# Side-chain replacements in a minibinder against a Roadblock/LAMTOR2 domain

The target was a Roadblock/LAMTOR2 domain-containing protein from Xanthomonadales. Its site comprised an exposed strand edge, a largely hydrophobic helical surface beside it, and the adjoining loops.

Target sequence: MGDGERIGIDAALVNAEFERTVARTPGISMLLLATADGRAVADWSTLKADPRRLAAMTNSLLTLSETVVRELGLASADNATIATRQGNMVLIRLEHARPLTLAAMGSPDTNTGTLLFAARDCAVRLAQLLHP

Starting 93-residue minibinder: SNIEELDRKFTIYYKDGSPAVVLYVTYIKDKDKDGKLTFRVHKLEVYKNGKLVEEYILDKDSDDEPESPTEELIMALARFLAALVAVVYGLDN

Co-folded model of the target and the binder:
């Protein structure tokens, strides 16, 4: 919750942007910003899952995805989606002095494209807010 | 029956928004047991310039041994994905 201040990130600004994103995109159930070492910077969620555990897991999944892409000799990738019957999830790497990961989740009724667009927009705004 | 079989599609994208890798996995949770999530990895597709250029057909269960370093990595990805899905969507005990 306060780890953003340890790495120079104002959690209040991130939380405000999360609230704005949720207001614009009905069906979002979770937004999470995490560091590359799996620390939760900020979260907005209606889910019961522990944001610290989710931060570690989402960072690991995206890092492993990047490894898969590299092993296959493909160009760099910075996002992934998970489509399930229980809902959809988007993972996006943000460019910052330290790598950050944005995770977004939506209900089953929120299609992956809508969720990806909302997450991308949020990531752009956060990148602007977090670059002094 | 209390067995849930859930098909999943996990897509990794290039920066231009086109697909790079698509992983097809089926997840199985047996409600009559301690809720351990198992999975079957069907295949992984590789795309370049919007076109399918390679397939890795695994057809392996979570207990099966990978047959190459590439399969080992694909199975590891599927395992992490299963764990995340279980936690996020309440499939974890």
């Amino acid at each position: 919750m306060g780890d953003g201040e340890r790495i120079g990130i104002d959690a209040a600004l991130v939380n405000a942007e999360f609230e704005r994103t949720v207001a614009r995109t009905p069906g979002i159930s979770m937004l999470l910003l995490a560091t590359a070492d799996g620390r939760a910077v900020a979260d907005w969620s209606t889910l019961k899952a522990d944001p610290r555990r989710l931060a570690a897991m989402t960072n690991s999944l995206l890092t492993l995805s990047e490894t898969v892409v590299r092993e296959l000799g493909l160009a760099s990738a910075d996002n992934a989606t998970i489509a399930t019957r229980q809902g959809n999830m988007v993972l996006i790497r943000l460019e910052h002095a330290r790598p950050l990961t944005l995770a977004a989740m939506g209900s089953p009724d929120t299609n992956t494209g809508t969720l990806l667009f909302a997450a991308r927009d949020c990531a752009v705004r956060l990148a602007q807010l977090l670059h002094p | 029956s209390n067995i849930e079989e859930l098909d999943r599609k996990f897509t990794i994208y290039y920066k231009d928004g086109s697909p790079a890798v698509v992983l097809y996995v089926t997840y199985i949770k047996d409600k009559d047991k301690d809720g351990k999530l198992t999975f079957r990895v069907h295949k992984l597709e590789v795309y370049k310039n919007g076109k399918l250029v390679e397939e890795y057909i695994l057809d392996k269960d979570s207990d099966d041994e990978p047959e190459s370093p590439t399969e080992e990595l694909i199975m590891a990805l599927a395992r992490f994905l299963a764990a995340l899905v279980a936690v996020v969507y309440g499939l974890d005990n």

All structures and binding effects described here were computed, not measured.

The binder's first strand paired with target Asn79 to Ala83, while its helix lay along target residues from Arg53 to Glu71. Each mutant was built on and compared with the working design, meaning the best design up to that point. Replacements always refer to the binder.

## 1. Thr11Ile

Thr11, in the first strand, shared a backbone hydrogen bond with target Thr81. Per the model, binding after Thr11Ile moved neither up nor down, and threonine was retained. Isoleucine made the same bond, probably because it too is β-branched and suits a strand.

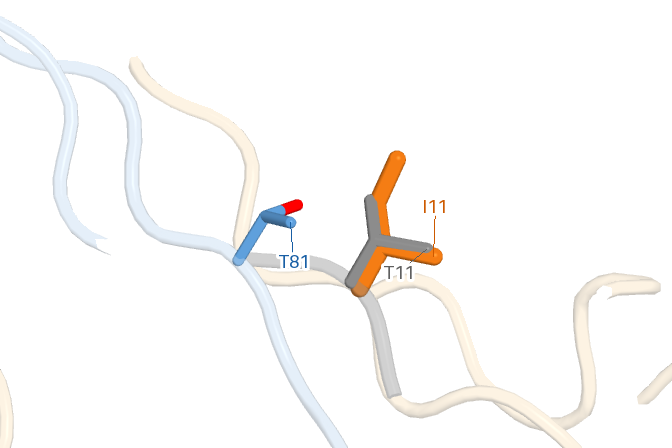
Thr11Ile beside target Thr81, with the old side chain gray, the new one orange and target residues blue. The close-ups each come from a single predicted structure, whose polar contacts are dashed; only those that persist from model to model count as bonds in the text.

## 2. Phe10Tyr + Ile12Glu + Val87Leu

In the first strand, Phe10 touched target Leu61 and Ala80 to Ile82, and Ile12 met target Ser65 and Val69. Helical Val87 contacted target Arg53 and Met57. Computationally, this mutant bound far less favorably than the working design. No reliable complex emerged. Burying a hydroxyl and a charge may have been costly, but the replacements were not separated.

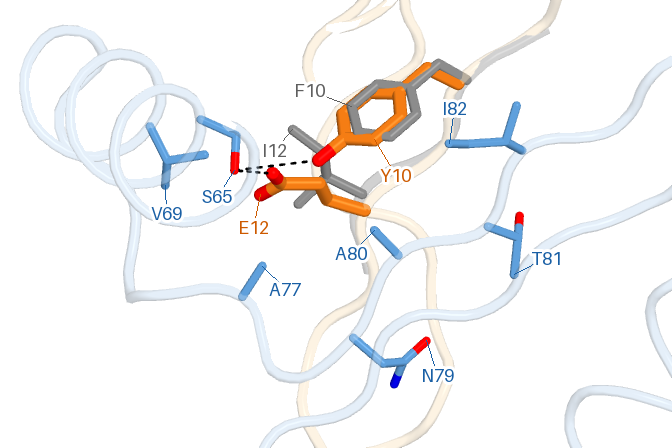
Phe10Tyr and Ile12Glu with target Ser65, Val69, Ala80 and Ile82.

## 3. Leu73Met

Helical Leu73 rested against target Thr67, Val68 and Glu71. Leu73Met was predicted to be neutral for binding and was not kept. Methionine traded target Thr67 for Leu72, suggesting an even exchange of nonpolar contact.

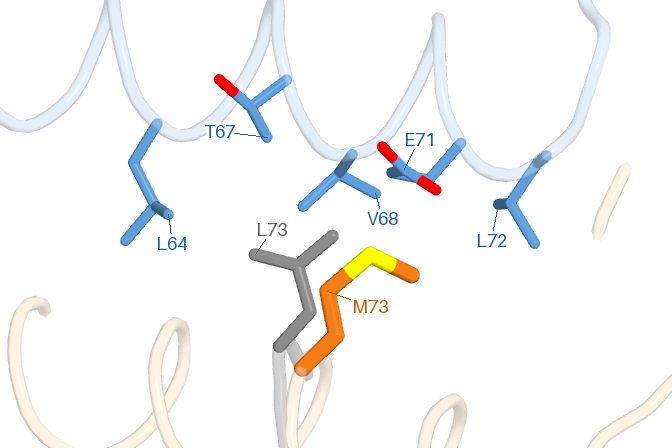
Leu73Met with target Thr67, Val68, Glu71 and Leu72.

## 4. Leu6Lys + Ala20Ser + Leu81Arg

Strand residues Leu6 and Ala20 grazed the target loops, at Arg85 and Gln86 and at Leu74 respectively, while helical Leu81 sat against target Leu61 and Ile82. In this mutant, the modelled interaction was weakened. Lys6 and Ser20 stayed peripheral, Arg81 held no stable contact, and the salt bridge from binder Asp92 to target Arg53 disappeared. Placing a charge opposite a hydrophobic patch seemed the likeliest cause.

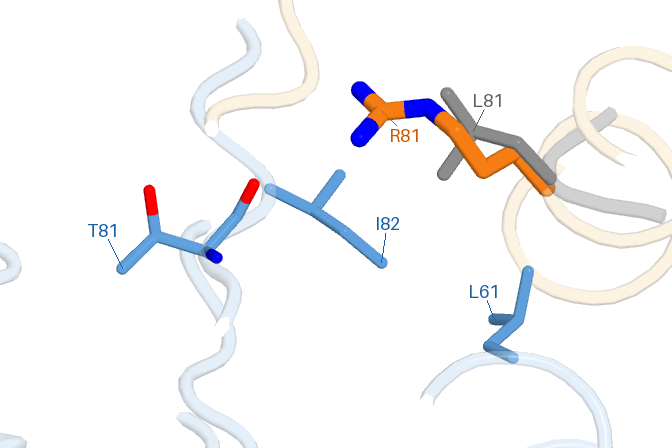
Leu81Arg with target Leu61, Thr81 and Ile82.

## 5. Val46Trp + Leu81Lys + Leu84Lys

Val46, in the third strand, touched target Leu74. From the helix, Leu81 met target Leu61 and Ile82, and Leu84 met target Met57, Thr58 and Met89. Per the model, binding moved sharply downward. The binder could not be placed with confidence, plausibly because the lysines faced nonpolar surface, although the bulky tryptophan may have contributed.

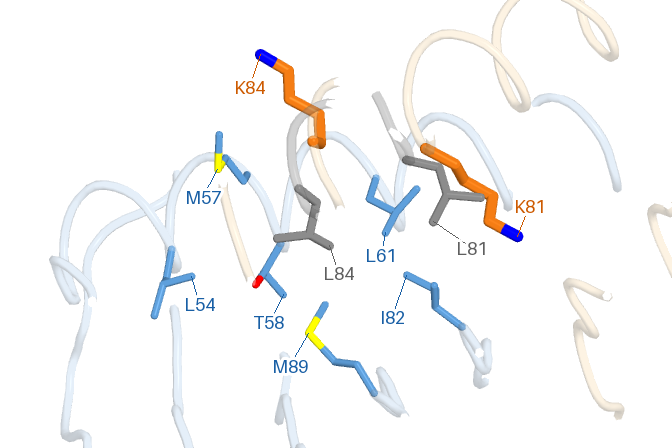
Leu81Lys and Leu84Lys with target Met57, Thr58, Leu61, Ile82 and Met89.

## 6. Phe10Ser + Ala76Gly + Leu81Asp

Phe10 and Leu81 converged on target Leu61 and Ile82, and helical Ala76 brushed target Leu64. Computationally, this mutant bound unfavorably compared with the working design. All three new residues made only glancing contacts. The short polar side chains probably left the hydrophobic patch poorly covered, and glycine may have loosened the helix.

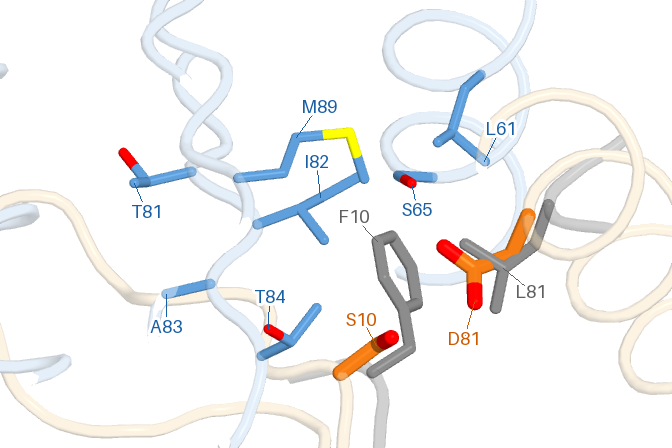
Phe10Ser and Leu81Asp with target Leu61 and Ile82.

## 7. Glu5Pro + Val21Glu + Leu73Phe

In the strands, Glu5 skimmed target Arg85, and Val21 lay near target Val69, Leu72 and Leu74. Leu73 contacted target Thr67, Val68 and Glu71. The combination was predicted to be strongly unfavorable for binding. No dependable structure was available to explain this; strand distortion by proline, charge near nonpolar residues and crowding by phenylalanine were all possible.

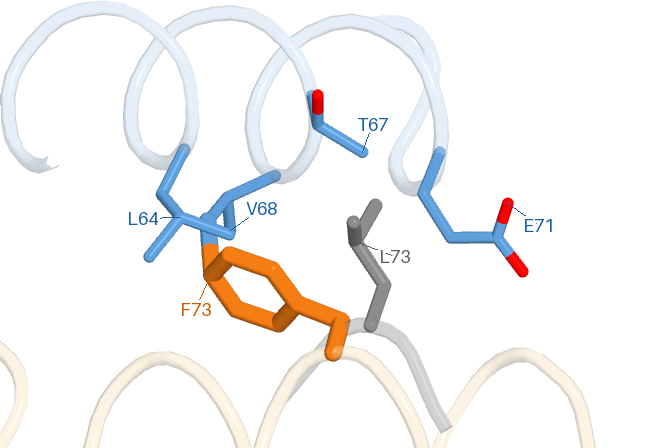
Leu73Phe with target Leu64, Thr67, Val68 and Glu71.

## 8. Phe10Gln + Leu77Phe + Tyr89Phe

Phe10 bridged target Leu61 and the strand edge. In the helix, Leu77 touched target Leu64 and Val68, while Tyr89 met target Gln86 and Met105 and hydrogen-bonded to the target backbone at Gly87 and Asn88. In this mutant, the computed interaction was greatly weakened. Both new phenylalanines stayed in contact, but the tyrosine's hydrogen bonds were gone. Gln10 reached only target Ile82, and binder Lys9 lost its backbone bond to target Ala83, suggesting impaired strand pairing.

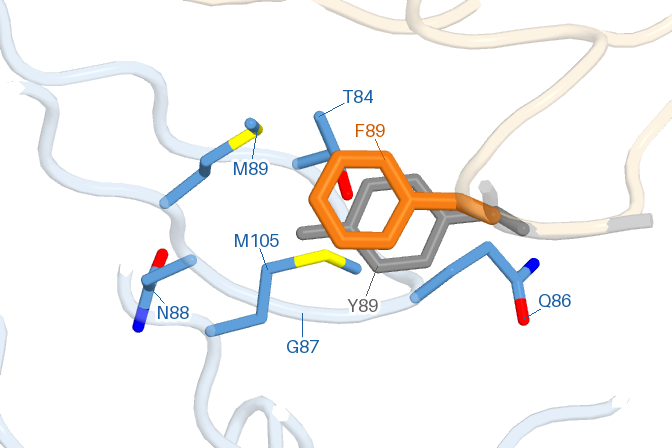
Tyr89Phe with target Gln86, Gly87, Asn88 and Met105.

## 9. Phe80Ala

Phe80, midway along the helix, lay against target Ser60 and Leu61. Per the model, binding after Phe80Ala moved upward, and this mutant replaced the starting sequence as the working design. Alanine still touched target Leu61, and binder Leu77 gained target Ser65, although binder Phe10 lost target Thr81. The ring had probably been too bulky for the helices to settle together.

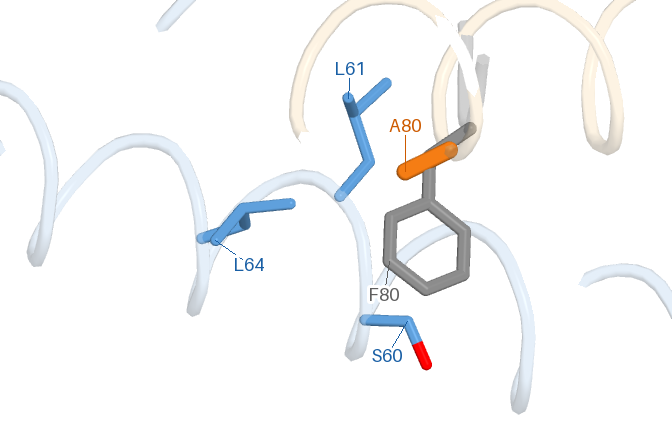
Phe80Ala with target Ser60, Leu61 and Leu64.

## 10. Val87Tyr

Val87, late in the helix, now contacted target Arg53, Leu54 and Met57. Computationally, the binder carrying Val87Tyr bound more favorably, and it became the working design. Tyrosine kept those partners, reached target Ala49 and hydrogen-bonded to the backbone of target Asp50. Its length and polar tip apparently outweighed losses at binder Tyr89, which gave up hydrogen bonds and exchanged target Met105 for Met89.

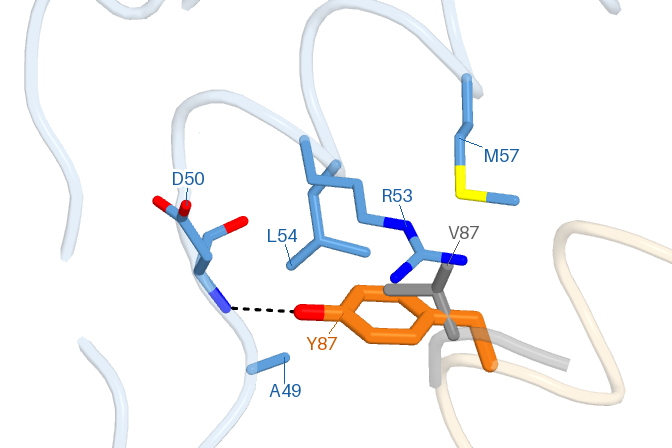
Val87Tyr with target Ala49, Asp50, Arg53, Leu54 and Met57.

## 11. Thr11Tyr

Thr11 was paired through its backbone with target Thr81. Thr11Tyr was predicted to be unfavorable for binding. Tyrosine only skimmed the target strand, and both the backbone bond and the hydrogen bond from binder Tyr13 to target Thr81 were lost. Since isoleucine had been tolerated, the pairing may favor a compact β-branched residue here.

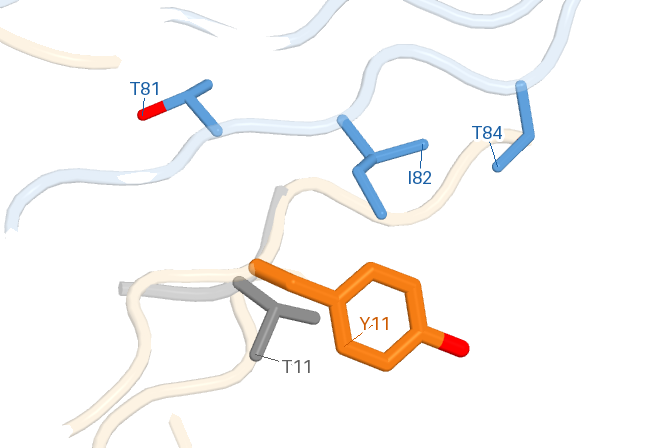
Thr11Tyr with target Thr81, Ile82 and Thr84.

## 12. Tyr89Phe

Tyr89, at the end of the helix, touched target Gln86, Gly87 and Met89. In the Tyr89Phe mutant, the modelled interaction was preserved, and the working design stayed unchanged. Phenylalanine held the same loop and met target Met105 instead of Met89. The hydroxyl had made no hydrogen bond to the target in this background, so presumably little was lost.

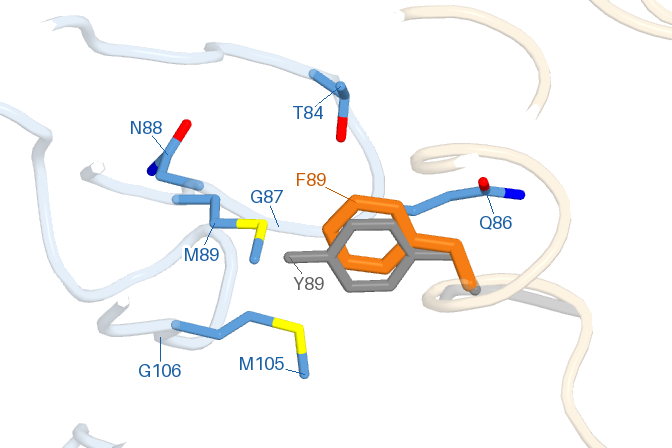
Tyr89Phe with target Gln86, Gly87, Met89 and Met105.

## 13. Phe10Met + Val21Ala + Val85Met

Phe10 contacted target Leu61, Ala80 and Ile82, Val21 grazed target Leu72 and Leu74, and helical Val85 met target Thr84. Per the model, binding moved neither up nor down, and the mutant was set aside. Met10 retained target Leu61 and Ile82, Ala21 made no lasting contact, and Met85 reached target Ile82 and Met89. Methionine seemed an adequate hydrophobic substitute at position 10, though gains and losses may have cancelled.

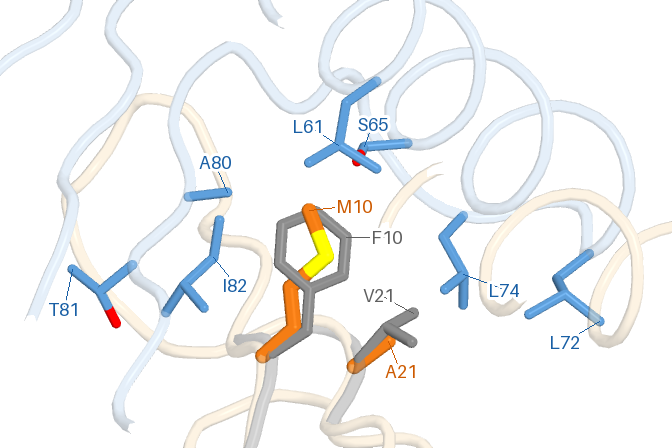
Phe10Met and Val21Ala with target Leu61, Leu72, Leu74 and Ile82.

## 14. Ala20Tyr + Leu44Ile + Leu73Tyr

In the sheet, Ala20 lightly touched target Leu74, and Leu44 brushed target Val68 and Leu72. Leu73 rested on target Thr67, Val68 and Glu71. Computationally, this mutant bound less favorably than the working design. Tyr20 hydrogen-bonded to the backbone of target Ala75, and Ile44 engaged target Leu72. However, Tyr73 lost target Val68, and binder Ile12 lost target Ser65 and Val69. Added bulk at the rim may have displaced more valuable central contacts.

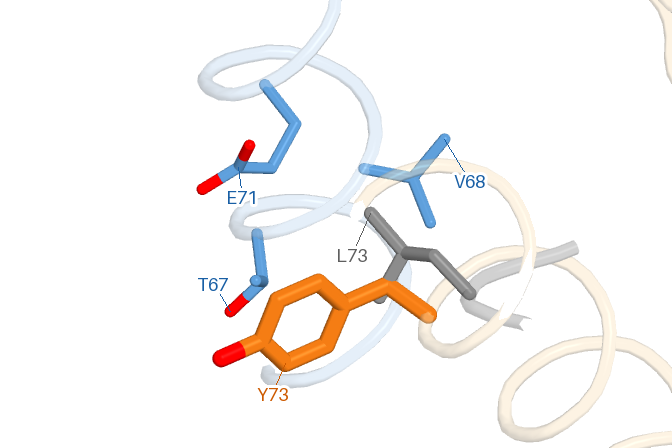
Leu73Tyr with target Thr67, Val68 and Glu71.

## 15. Phe10Leu

Phe10 sat among target Leu61, Ala80 and Ile82. Phe10Leu was predicted to be neutral for binding and was not adopted. Leucine kept only target Ile82, while binder Tyr13 gained a backbone bond to target Asp78. Together with the methionine result, this suggested that hydrophobicity mattered more than aromaticity here.

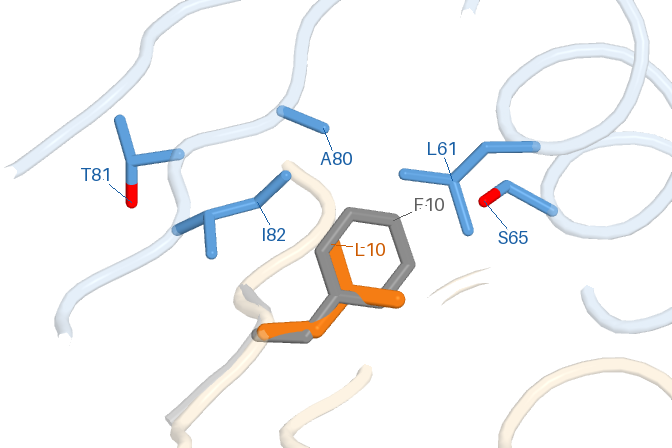
Phe10Leu with target Leu61, Ala80 and Ile82.

## 16. Arg8Ile + Lys9Pro + Ala83Lys

In the first strand, Arg8 touched target Thr84 and hydrogen-bonded to target Gln86, and Lys9 paired with target Ala83. The binder's own Ala83, in the helix, grazed target Met57. In this mutant, the predicted interaction was strengthened, and all three replacements entered the working design.

Ile8 kept target Thr84, which binder Leu6 now also reached. Pro9 lay against target Ala83 and retained the backbone bond, as proline can still accept one through its carbonyl. Lys83 met target Met57, presumably through its aliphatic stem. Added nonpolar contact may explain the gain, but no replacement could be credited alone.

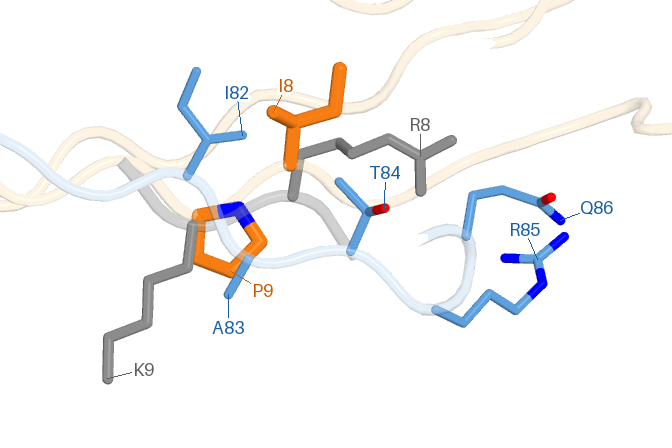
Arg8Ile and Lys9Pro with target Ala83, Thr84 and Gln86.

## 17. Tyr89Phe

Tyr89 now contacted target Gln86, Gly87 and Met105 and again hydrogen-bonded to the backbone of target Gly87. Per the model, binding after Tyr89Phe was essentially unmoved, and tyrosine stayed. Phenylalanine kept those neighbors without the bond, implying that the ring mattered more than the hydroxyl.

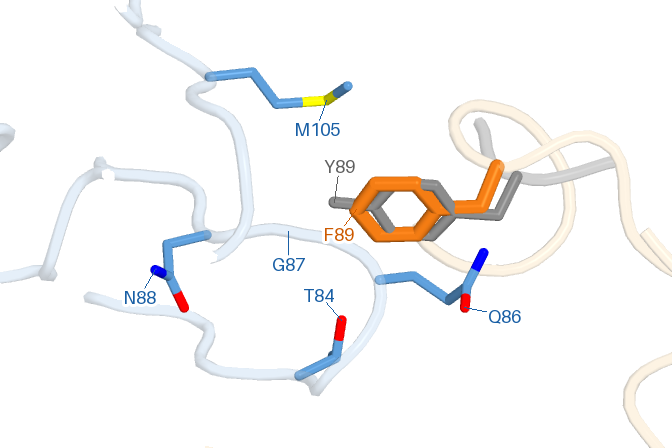
Tyr89Phe with target Gln86, Gly87 and Met105.

## 18. Tyr14Asn

Tyr14, in the loop after the first strand, leaned on target Ala75. Computationally, the binder carrying Tyr14Asn bound unfavorably compared with the working design. Asparagine found no consistent partner, probably being too short and polar to replace the ring. Binder Leu6 also lost target Thr84 to Gln86, and new contacts at binder Phe10 and Val21 apparently did not compensate.

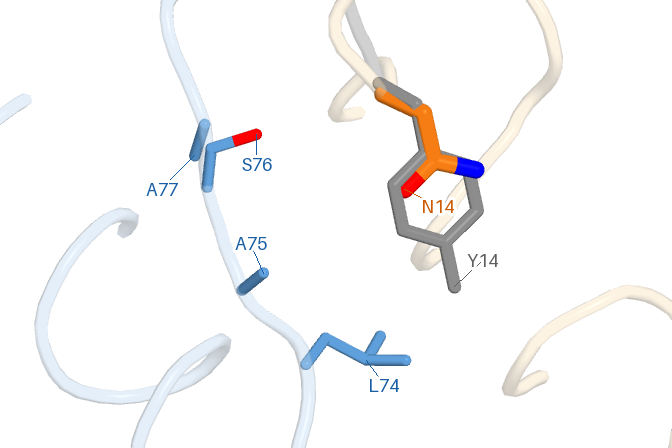
Tyr14Asn with target Leu74, Ala75, Ser76 and Ala77.

## Final design and preferences of the target

The best design was mutant 16, carrying Arg8Ile + Lys9Pro + Phe80Ala + Ala83Lys + Val87Tyr. It was predicted to bind far better than the starting design, with a confidently modelled interface.

Final sequence: SNIEELDIPFTIYYKDGSPAVVLYVTYIKDKDKDGKLTFRVHKLEVYKNGKLVEEYILDKDSDDEPESPTEELIMALARALAKLVAYVYGLDN

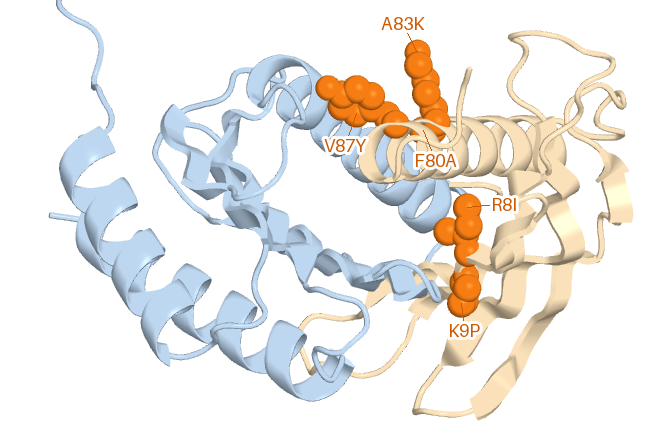
The final complex, with the target pale blue, the binder pale orange and side chains that differ from the start as orange spheres.

The predictions favored a binder that paired residues 9, 11 and 13 with the target's strand edge and covered the adjacent hydrophobic surface. Along that stretch, they supported phenylalanine, leucine or methionine at position 10, a β-branched residue at 11, isoleucine at 12, and tyrosines at 13 and 14. Ile8, Pro9 and Lys83 were favored as a set.

On the binder helix, leucines at 77, 81 and 84 carried the nonpolar contact. The predictions preferred a small residue at 80, opposite target Leu61, and tyrosine at 87, reaching the backbone of target Asp50. Either tyrosine or phenylalanine served at 89.

The predictions disfavored aromatic bulk at binder positions 11 and 80, and asparagine at 14. Polar or charged residues at 10, 12, 81 and 84, and aromatic residues at 73, also accompanied weaker predicted binding, although that evidence came only from combined replacements.